Student: The target is a rhodanese from Aerococcus.

Target sequence: MNQVTIEEFYDIVKADGSVNILDVRPRELYEEGHVPGAVHFPLSEIEDHLDDLDKDQVYYVICHDGKGSKKGTEILDKNGFNAINVEKGVPDYPGELEK

Starting nanobody: QVQLQESGGGLVQAGGSLRLSCAASEHYDSLNFMGWFRQAPGKEREFVAAIQLKGNITYYADSVKGRFTISRDNAKRTQYLQMSSLKPEDTAVYYCAASTRGSIPRRPEDFDYWGQGTQVTVSS

Co-folded model of the target and the binder:
């Protein structure tokens, strides 16, 4: 499983504003605040929406505490996508969040 | 209220290319996704492509993947659909659509605003 620390993730986002970010948390948490540019991609719906993703792209997967994103990353890996788990989660993100 | 205006439709021979544009009026910053649907006579409106306005996710219907490319220019409040290798079955009215949702929209009900449509006709 490919993964990065939350601090490495922050550096990547700052350096390259074109990264793909999937936030797998429940809608309520996403709406309270998420990493800028993150798309809400709830864990329970991942397999229903695989056609919305591109196997040639890399996706960073983030959640609240690292557990849901690890599971989400495993699902994407199993289905042939390039996914990277972000360790920890949105509460530990050092940058500003958007709503 | 967001208003969407399509342009770029027309008549083209099979194998040809067209570029559709869709400009959004005020309140562009409230939009998270823009995209295209199409409707051929006697058929239901079907999804074509969409793009995230505040990020980089793009996605396509299987029938157009590899032939169509969606892009955006946020400074101009405009999204574009580059259509290549056009086939007669691509003939339809193409509708610009926009969504305020954070989740990836794909069904017509996931989009909040719609343009009037522009005709694309591909002759054999």
């Amino acid at each position: 499983m490919n993964q990065v620390t939350i601090e490495e993730f922050y550096d990547i986002v700052k350096a390259d504003g074109s990264v793909n970010i999937l936030d797998v948390r429940p809608r309520e948490l996403y709406e309270e605040g998420h990493v800028p540019g993150a798309v809400h991609f709830p864990l329970s719906e991942i397999e229903d929406h695989l056609d919305d993703l591109d196997k040639d792209q890399v996706y960073y997967v983030i959640c609240h505490d690292g557990k849901g994103s690890k599971k989400g990353t495993e699902i994407l890996d199993k289905n042939g996508f390039n996914a990277i788990n972000v360790e920890k989660g949105v509460p530990d993100y050092p940058g500003e969040l958007e709503k | 209220q967001v208003q969407l205006q399509e342009s770029g439709g027309g008549l083209v021979q099979a194998g040809g290319s067209l570029r559709l544009s869709c400009a959004a009026s005020e309140h562009y910053d409230s939009l998270n996704f823009m995209g295209w649907f199409r409707q051929a006579p006697g058929k239901e409106r079907e999804f074509v492509a969409a793009i995230q306005l505040k990020g980089n996710i793009t996605y396509y219907a299987d029938s157009v993947k590899g032939r169509f490319t969606i892009s955006r220019d946020n400074a101009k409040r405009t999204q574009y659909l580059q259509m290549s290798s056009l086939k007669p079955e691509d003939t339809a009215v193409y509708y610009c659509a926009a969504s305020t949702r954070g989740s990836i929209p794909r069904r017509p009900e996931d989009f909040d605003y719609w343009g009037q449509g522009t005709q694309v006709t591909v002759s054999s």

Tutor: All structures and effects on binding here are computed predictions, not measurements.

Student: Numbering sequentially along each chain, what happens with Q52V and G102H in the nanobody?

Tutor: In CDR2, Q52 hydrogen-bonds to the target's G37 backbone and rests on its V39. In CDR3, G102 makes a backbone hydrogen bond with the target's H40 backbone. This mutant ranks far worse, with no reliable pose. Valine cannot make glutamine's bond, and histidine may crowd the backbones, but either edit could be responsible.

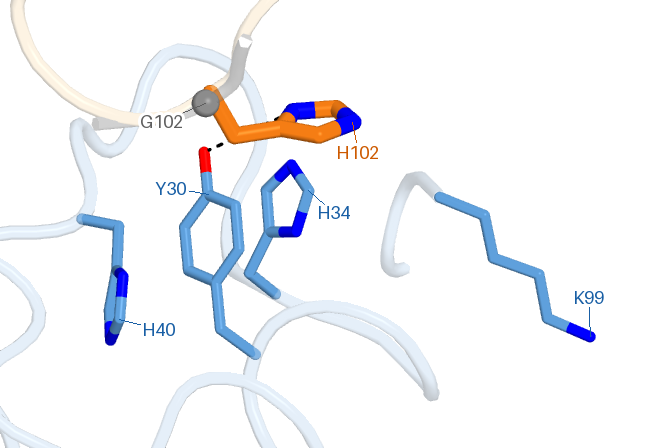
G102H near the target's Y30, H34, H40 and K99, with the old side chain gray, the new one orange and target residues blue. These views use one predicted model apiece and draw its polar contacts as dashes; some don't hold up in repeat predictions, and the text doesn't count them.

Student: What about I104Y?

Tutor: I104, in CDR3, sits against the target's V39, F41 and D52. The mutant ranks worse, and its placement is uncertain. Tyrosine's ring may fit this largely hydrophobic patch poorly.

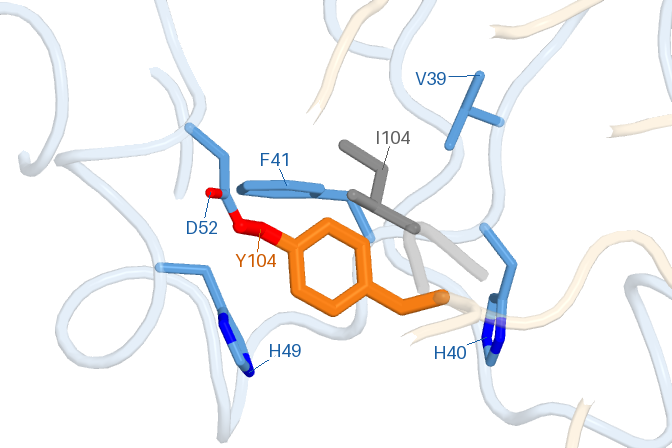
I104Y with the target's V39, H40, F41, H49 and D52.

Student: And I104N, at the same spot?

Tutor: It ranks far worse, without a dependable pose. A polar amide probably cannot replace isoleucine's nonpolar contact with the target's V39 and F41.

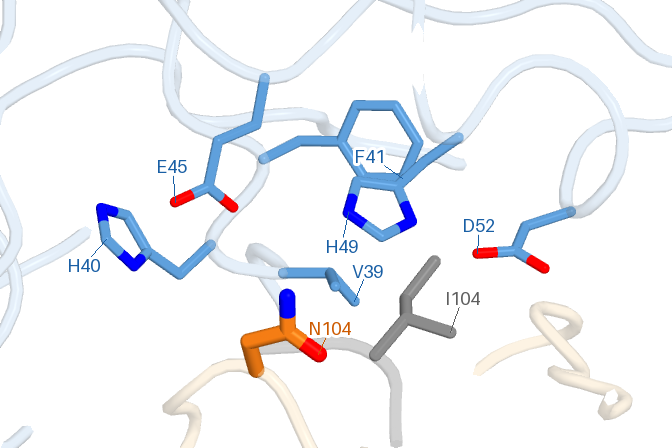
I104N with the target's V39, H40, F41, E45, H49 and D52.

Student: How do N32D and K54S fare together?

Tutor: N32, in CDR1, has no consistent contact, and K54, in CDR2, grazes the target's G37. The pair ranks worse and leaves the pose unsettled. Such sparse contacts don't explain it, though both edits make the nanobody more negative against an acidic target.

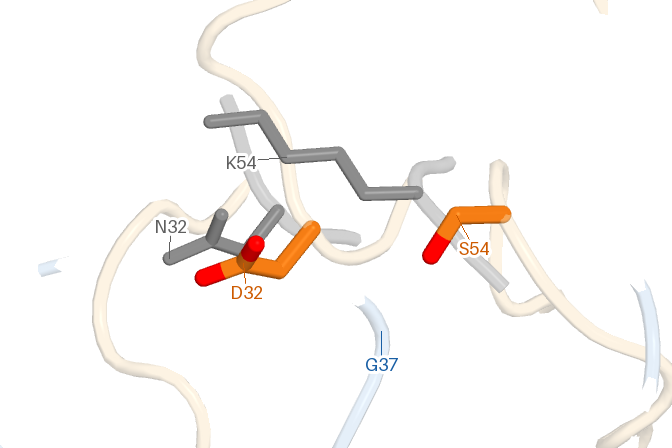
K54S and N32D, with the target's G37.

Student: What does F33D do?

Tutor: F33, in CDR1, leans on the target's V39. With aspartate, the design ranks far worse and has no trustworthy pose. Replacing a ring with a charge beside valine likely sacrifices hydrophobic contact.

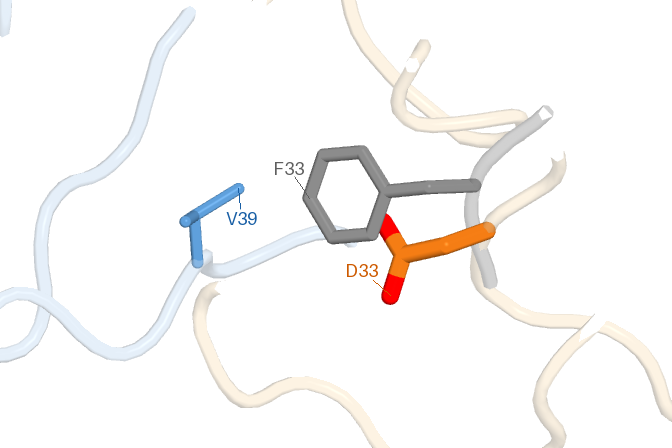
F33D beside the target's V39.

Student: And S103Y?

Tutor: S103, in CDR3, hydrogen-bonds to the target's H40. This one ranks far worse, with no clear placement. A rigid aromatic ring may be hard to accommodate there.

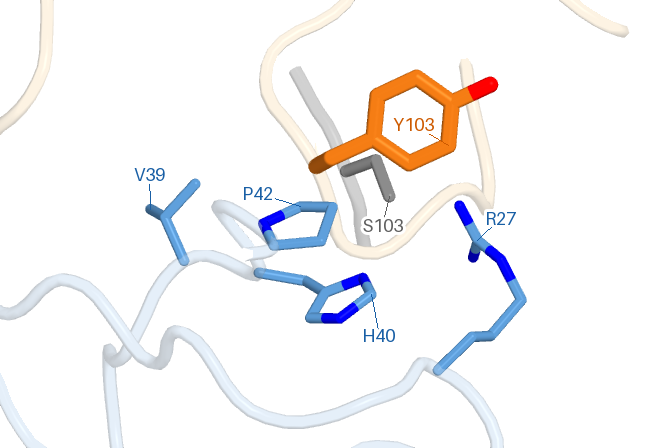
S103Y with the target's R27, V39, H40 and P42.

Student: What about I57V?

Tutor: I57, in CDR2, lies against the target's N20 and V39. The mutant ranks far worse, and no convincing pose emerges. Valine's shorter reach may loosen the packing, though that hardly explains so large a drop.

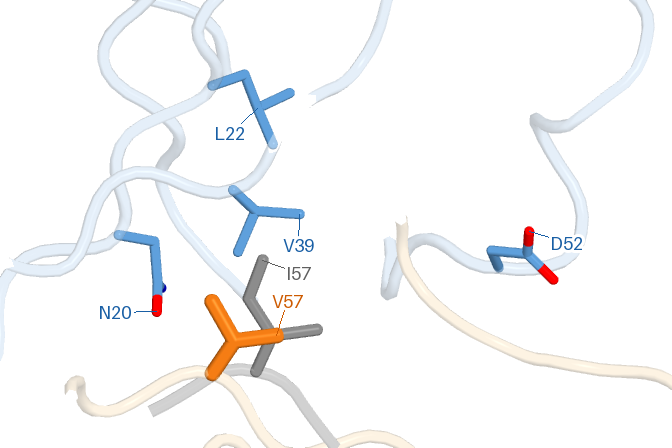
I57V with the target's N20, L22, V39 and D52.

Student: And N56I next door?

Tutor: N56 hydrogen-bonds to the backbone of the target's G17 and S18, and rests against S18. Isoleucine ranks worse, with the pose in doubt. Its side chain cannot hydrogen-bond, which probably leaves that loop without a partner.

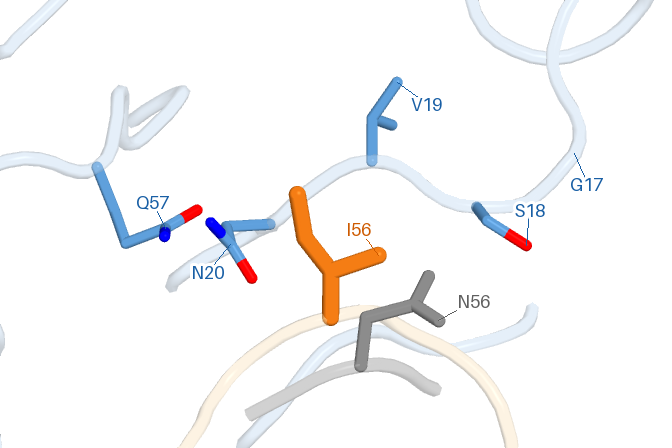
N56I with the target's G17, S18, V19, N20 and Q57.

Student: What comes of Q52W with R106K?

Tutor: The nanobody's Q52 meets the target's G37 and V39, while R106, in CDR3, forms a salt bridge with the target's D52. Together the edits rank far worse, with no reliable pose. Tryptophan may not reproduce the amide's bond, and lysine keeps the charge but changes its geometry. Their effects can't be separated.

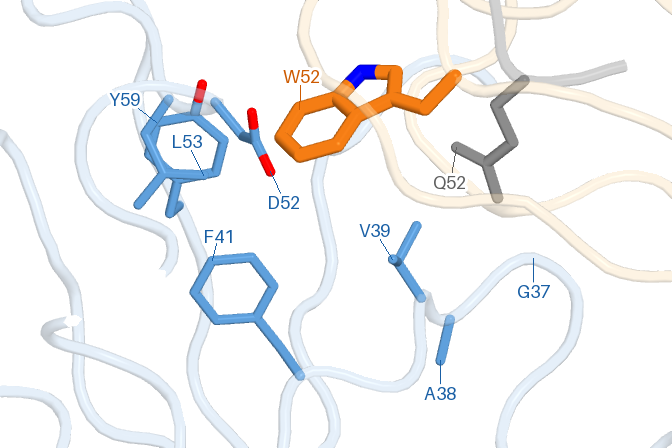
Q52W with the target's G37, A38, V39, F41, D52, L53 and Y59.

Student: And I57K with I104L?

Tutor: Both isoleucines touch the target's V39, with I57 also on N20 and I104 on F41 and D52. The mutant ranks far worse and finds no settled placement. Lysine may bring charge too near the valine, or leucine's different branching may fit badly.

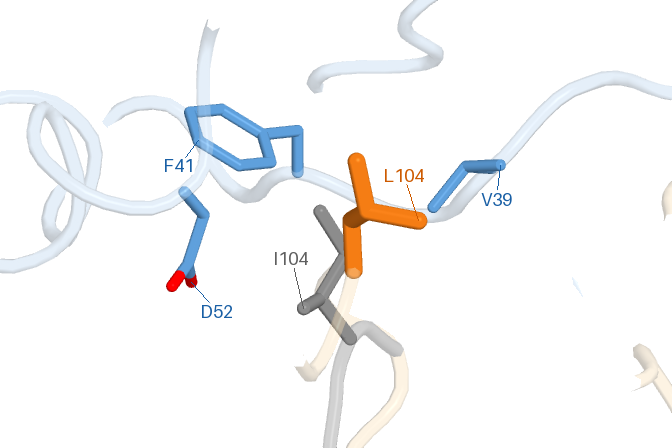
I104L with the target's V39, F41 and D52.

Student: How does S103Q compare?

Tutor: It replaces the serine bonded to the target's H40, and ranks about level with the parent sequence. Glutamine lies against the target's H40 and P42 and hydrogen-bonds to E45. A flexible polar chain seems to trade one bond for another, as tyrosine perhaps cannot. The edit isn't kept.

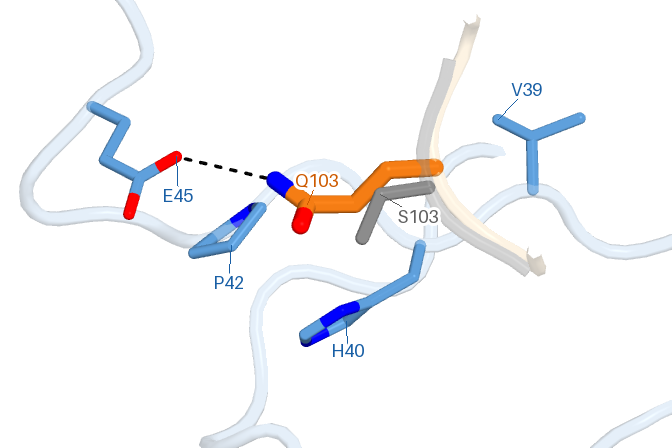
S103Q with the target's V39, H40, P42 and E45.

Student: What about Q52M and T58I?

Tutor: The nanobody's Q52 bonds to the target's G37, and T58, in CDR2, only brushes the target's D52. This pair ranks far worse, without a credible pose. Every replacement of Q52 removes its amide, suggesting that bond matters, but each comes with a second edit.

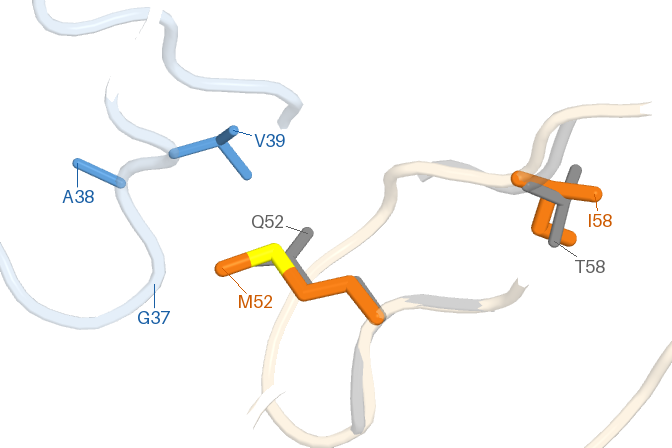
The Q52M and T58I mutant laid onto the parent sequence's pose, with the target's G37, A38 and V39.

Student: And N56R with R101Q?

Tutor: N56 bonds to the target's G17 and S18 backbone, while R101, in CDR3, has no lasting contact. The mutant ranks better and becomes the parent sequence. R56 forms a salt bridge with the target's D16 and rests on S18, bonding to its backbone and side chain. Q101 makes no regular contact. Unlike isoleucine, arginine still donates hydrogen bonds and adds a charge pair, a plausible explanation, though neither edit is tested alone.

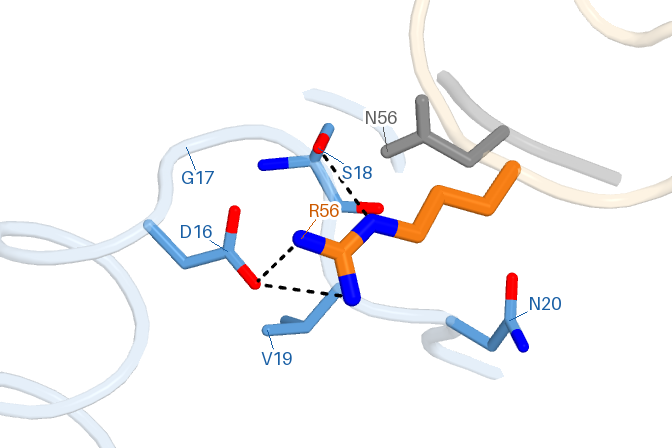
N56R with the target's D16, G17, S18, V19 and N20.

Student: What does Y59L do to that parent sequence?

Tutor: The nanobody's Y59, in CDR2, sits against the target's D52. Leucine ranks better and is carried forward. It touches the same aspartate, while F33 loses contact with the target's V39, so the contacts don't explain the gain.

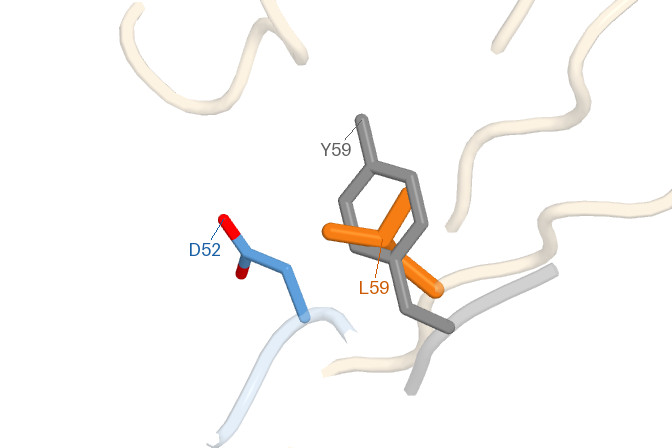
Y59L beside the target's D52.

Student: And K54R?

Tutor: In the current parent sequence, K54 skims the target's G17, S18, G37 and E98. This edit ranks better and is kept. R54 settles against G37 and forms a salt bridge with E98. Meanwhile F33 regains the target's V39 and I57 loses it. Arginine's broad charged tip probably engages the glutamate better than lysine or serine can.

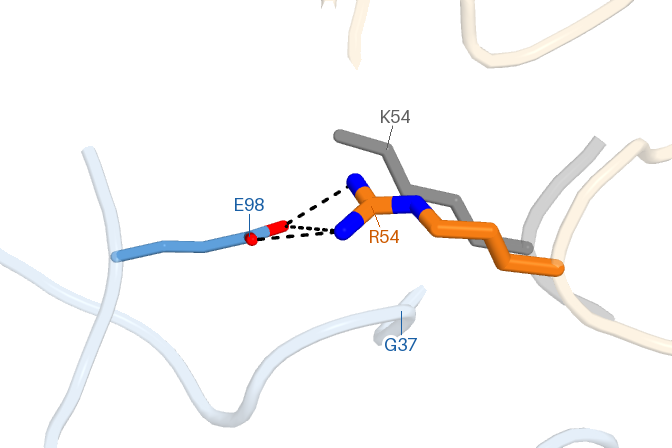
K54R with the target's G37 and E98.

Student: What about N32D with P108V?

Tutor: Neither N32 nor P108, in CDR3, touches the target consistently. The mutant ranks better, so both edits stay. V108 has no steady contact either, and D32 lies near the target's E98, where like charges should repel. Elsewhere, the Q101 backbone and S103 gain hydrogen bonds to the target's R27. CDR3 may have shifted, but neither edit can take the credit, especially as N32D also appears in a pair that ranks worse.

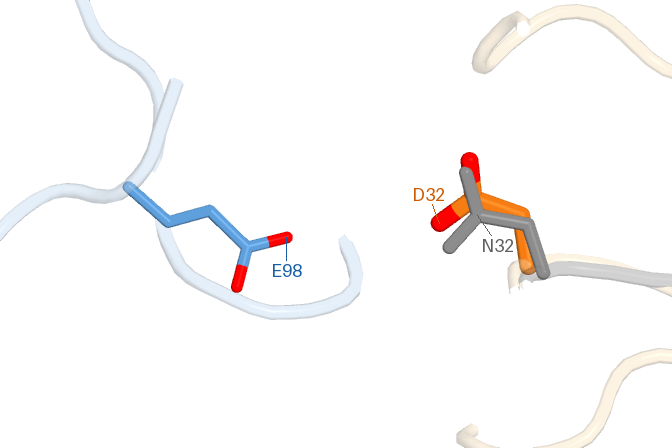
N32D near the target's E98.

Student: Which design is best overall?

Tutor: The one carrying N32D, K54R, N56R, Y59L, R101Q and P108V. It ranks far better than the start, with a confidently predicted interface.

Final sequence: QVQLQESGGGLVQAGGSLRLSCAASEHYDSLDFMGWFRQAPGKEREFVAAIQLRGRITLYADSVKGRFTISRDNAKRTQYLQMSSLKPEDTAVYYCAASTQGSIPRRVEDFDYWGQGTQVTVSS

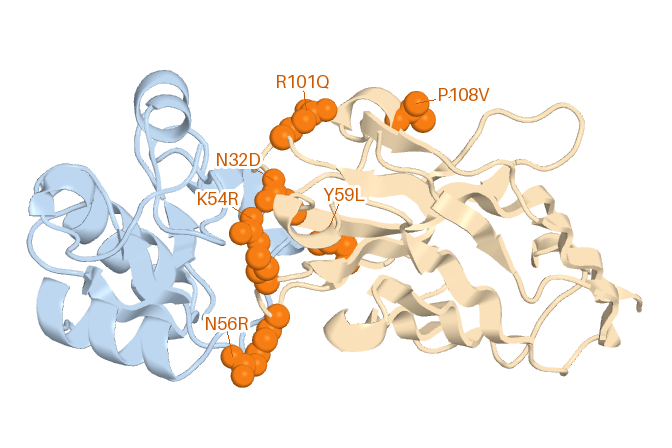
The final complex, with the target pale blue, the nanobody pale orange and side chains that differ from the start as orange spheres.

Student: So what does this target want from a binder?

Tutor: The predictions favor hydrophobic cover for the target's V39 and F41, with the nanobody's I104 on both and F33 on V39. They favor keeping I57 too, although it ends up against the target's Y59. Beside that patch, the nanobody's Q52 amide and G102 backbone bond to the target's backbone at G37 and H40. Position 103 takes serine or glutamine, and leucine is preferred to tyrosine at the nanobody's position 59.

Around this core, the predictions favor arginines facing the target's acids: R54 at E98, R56 at D16 and R106 at D52. The nanobody's framework R72 also bonds to the target's S18.

They disfavor aspartate at 33, isoleucine at 56, valine at 57, tyrosine at 103, and tyrosine or asparagine at 104. Replacing the nanobody's Q52, G102 or R106 also looks risky, though that evidence comes only from paired edits.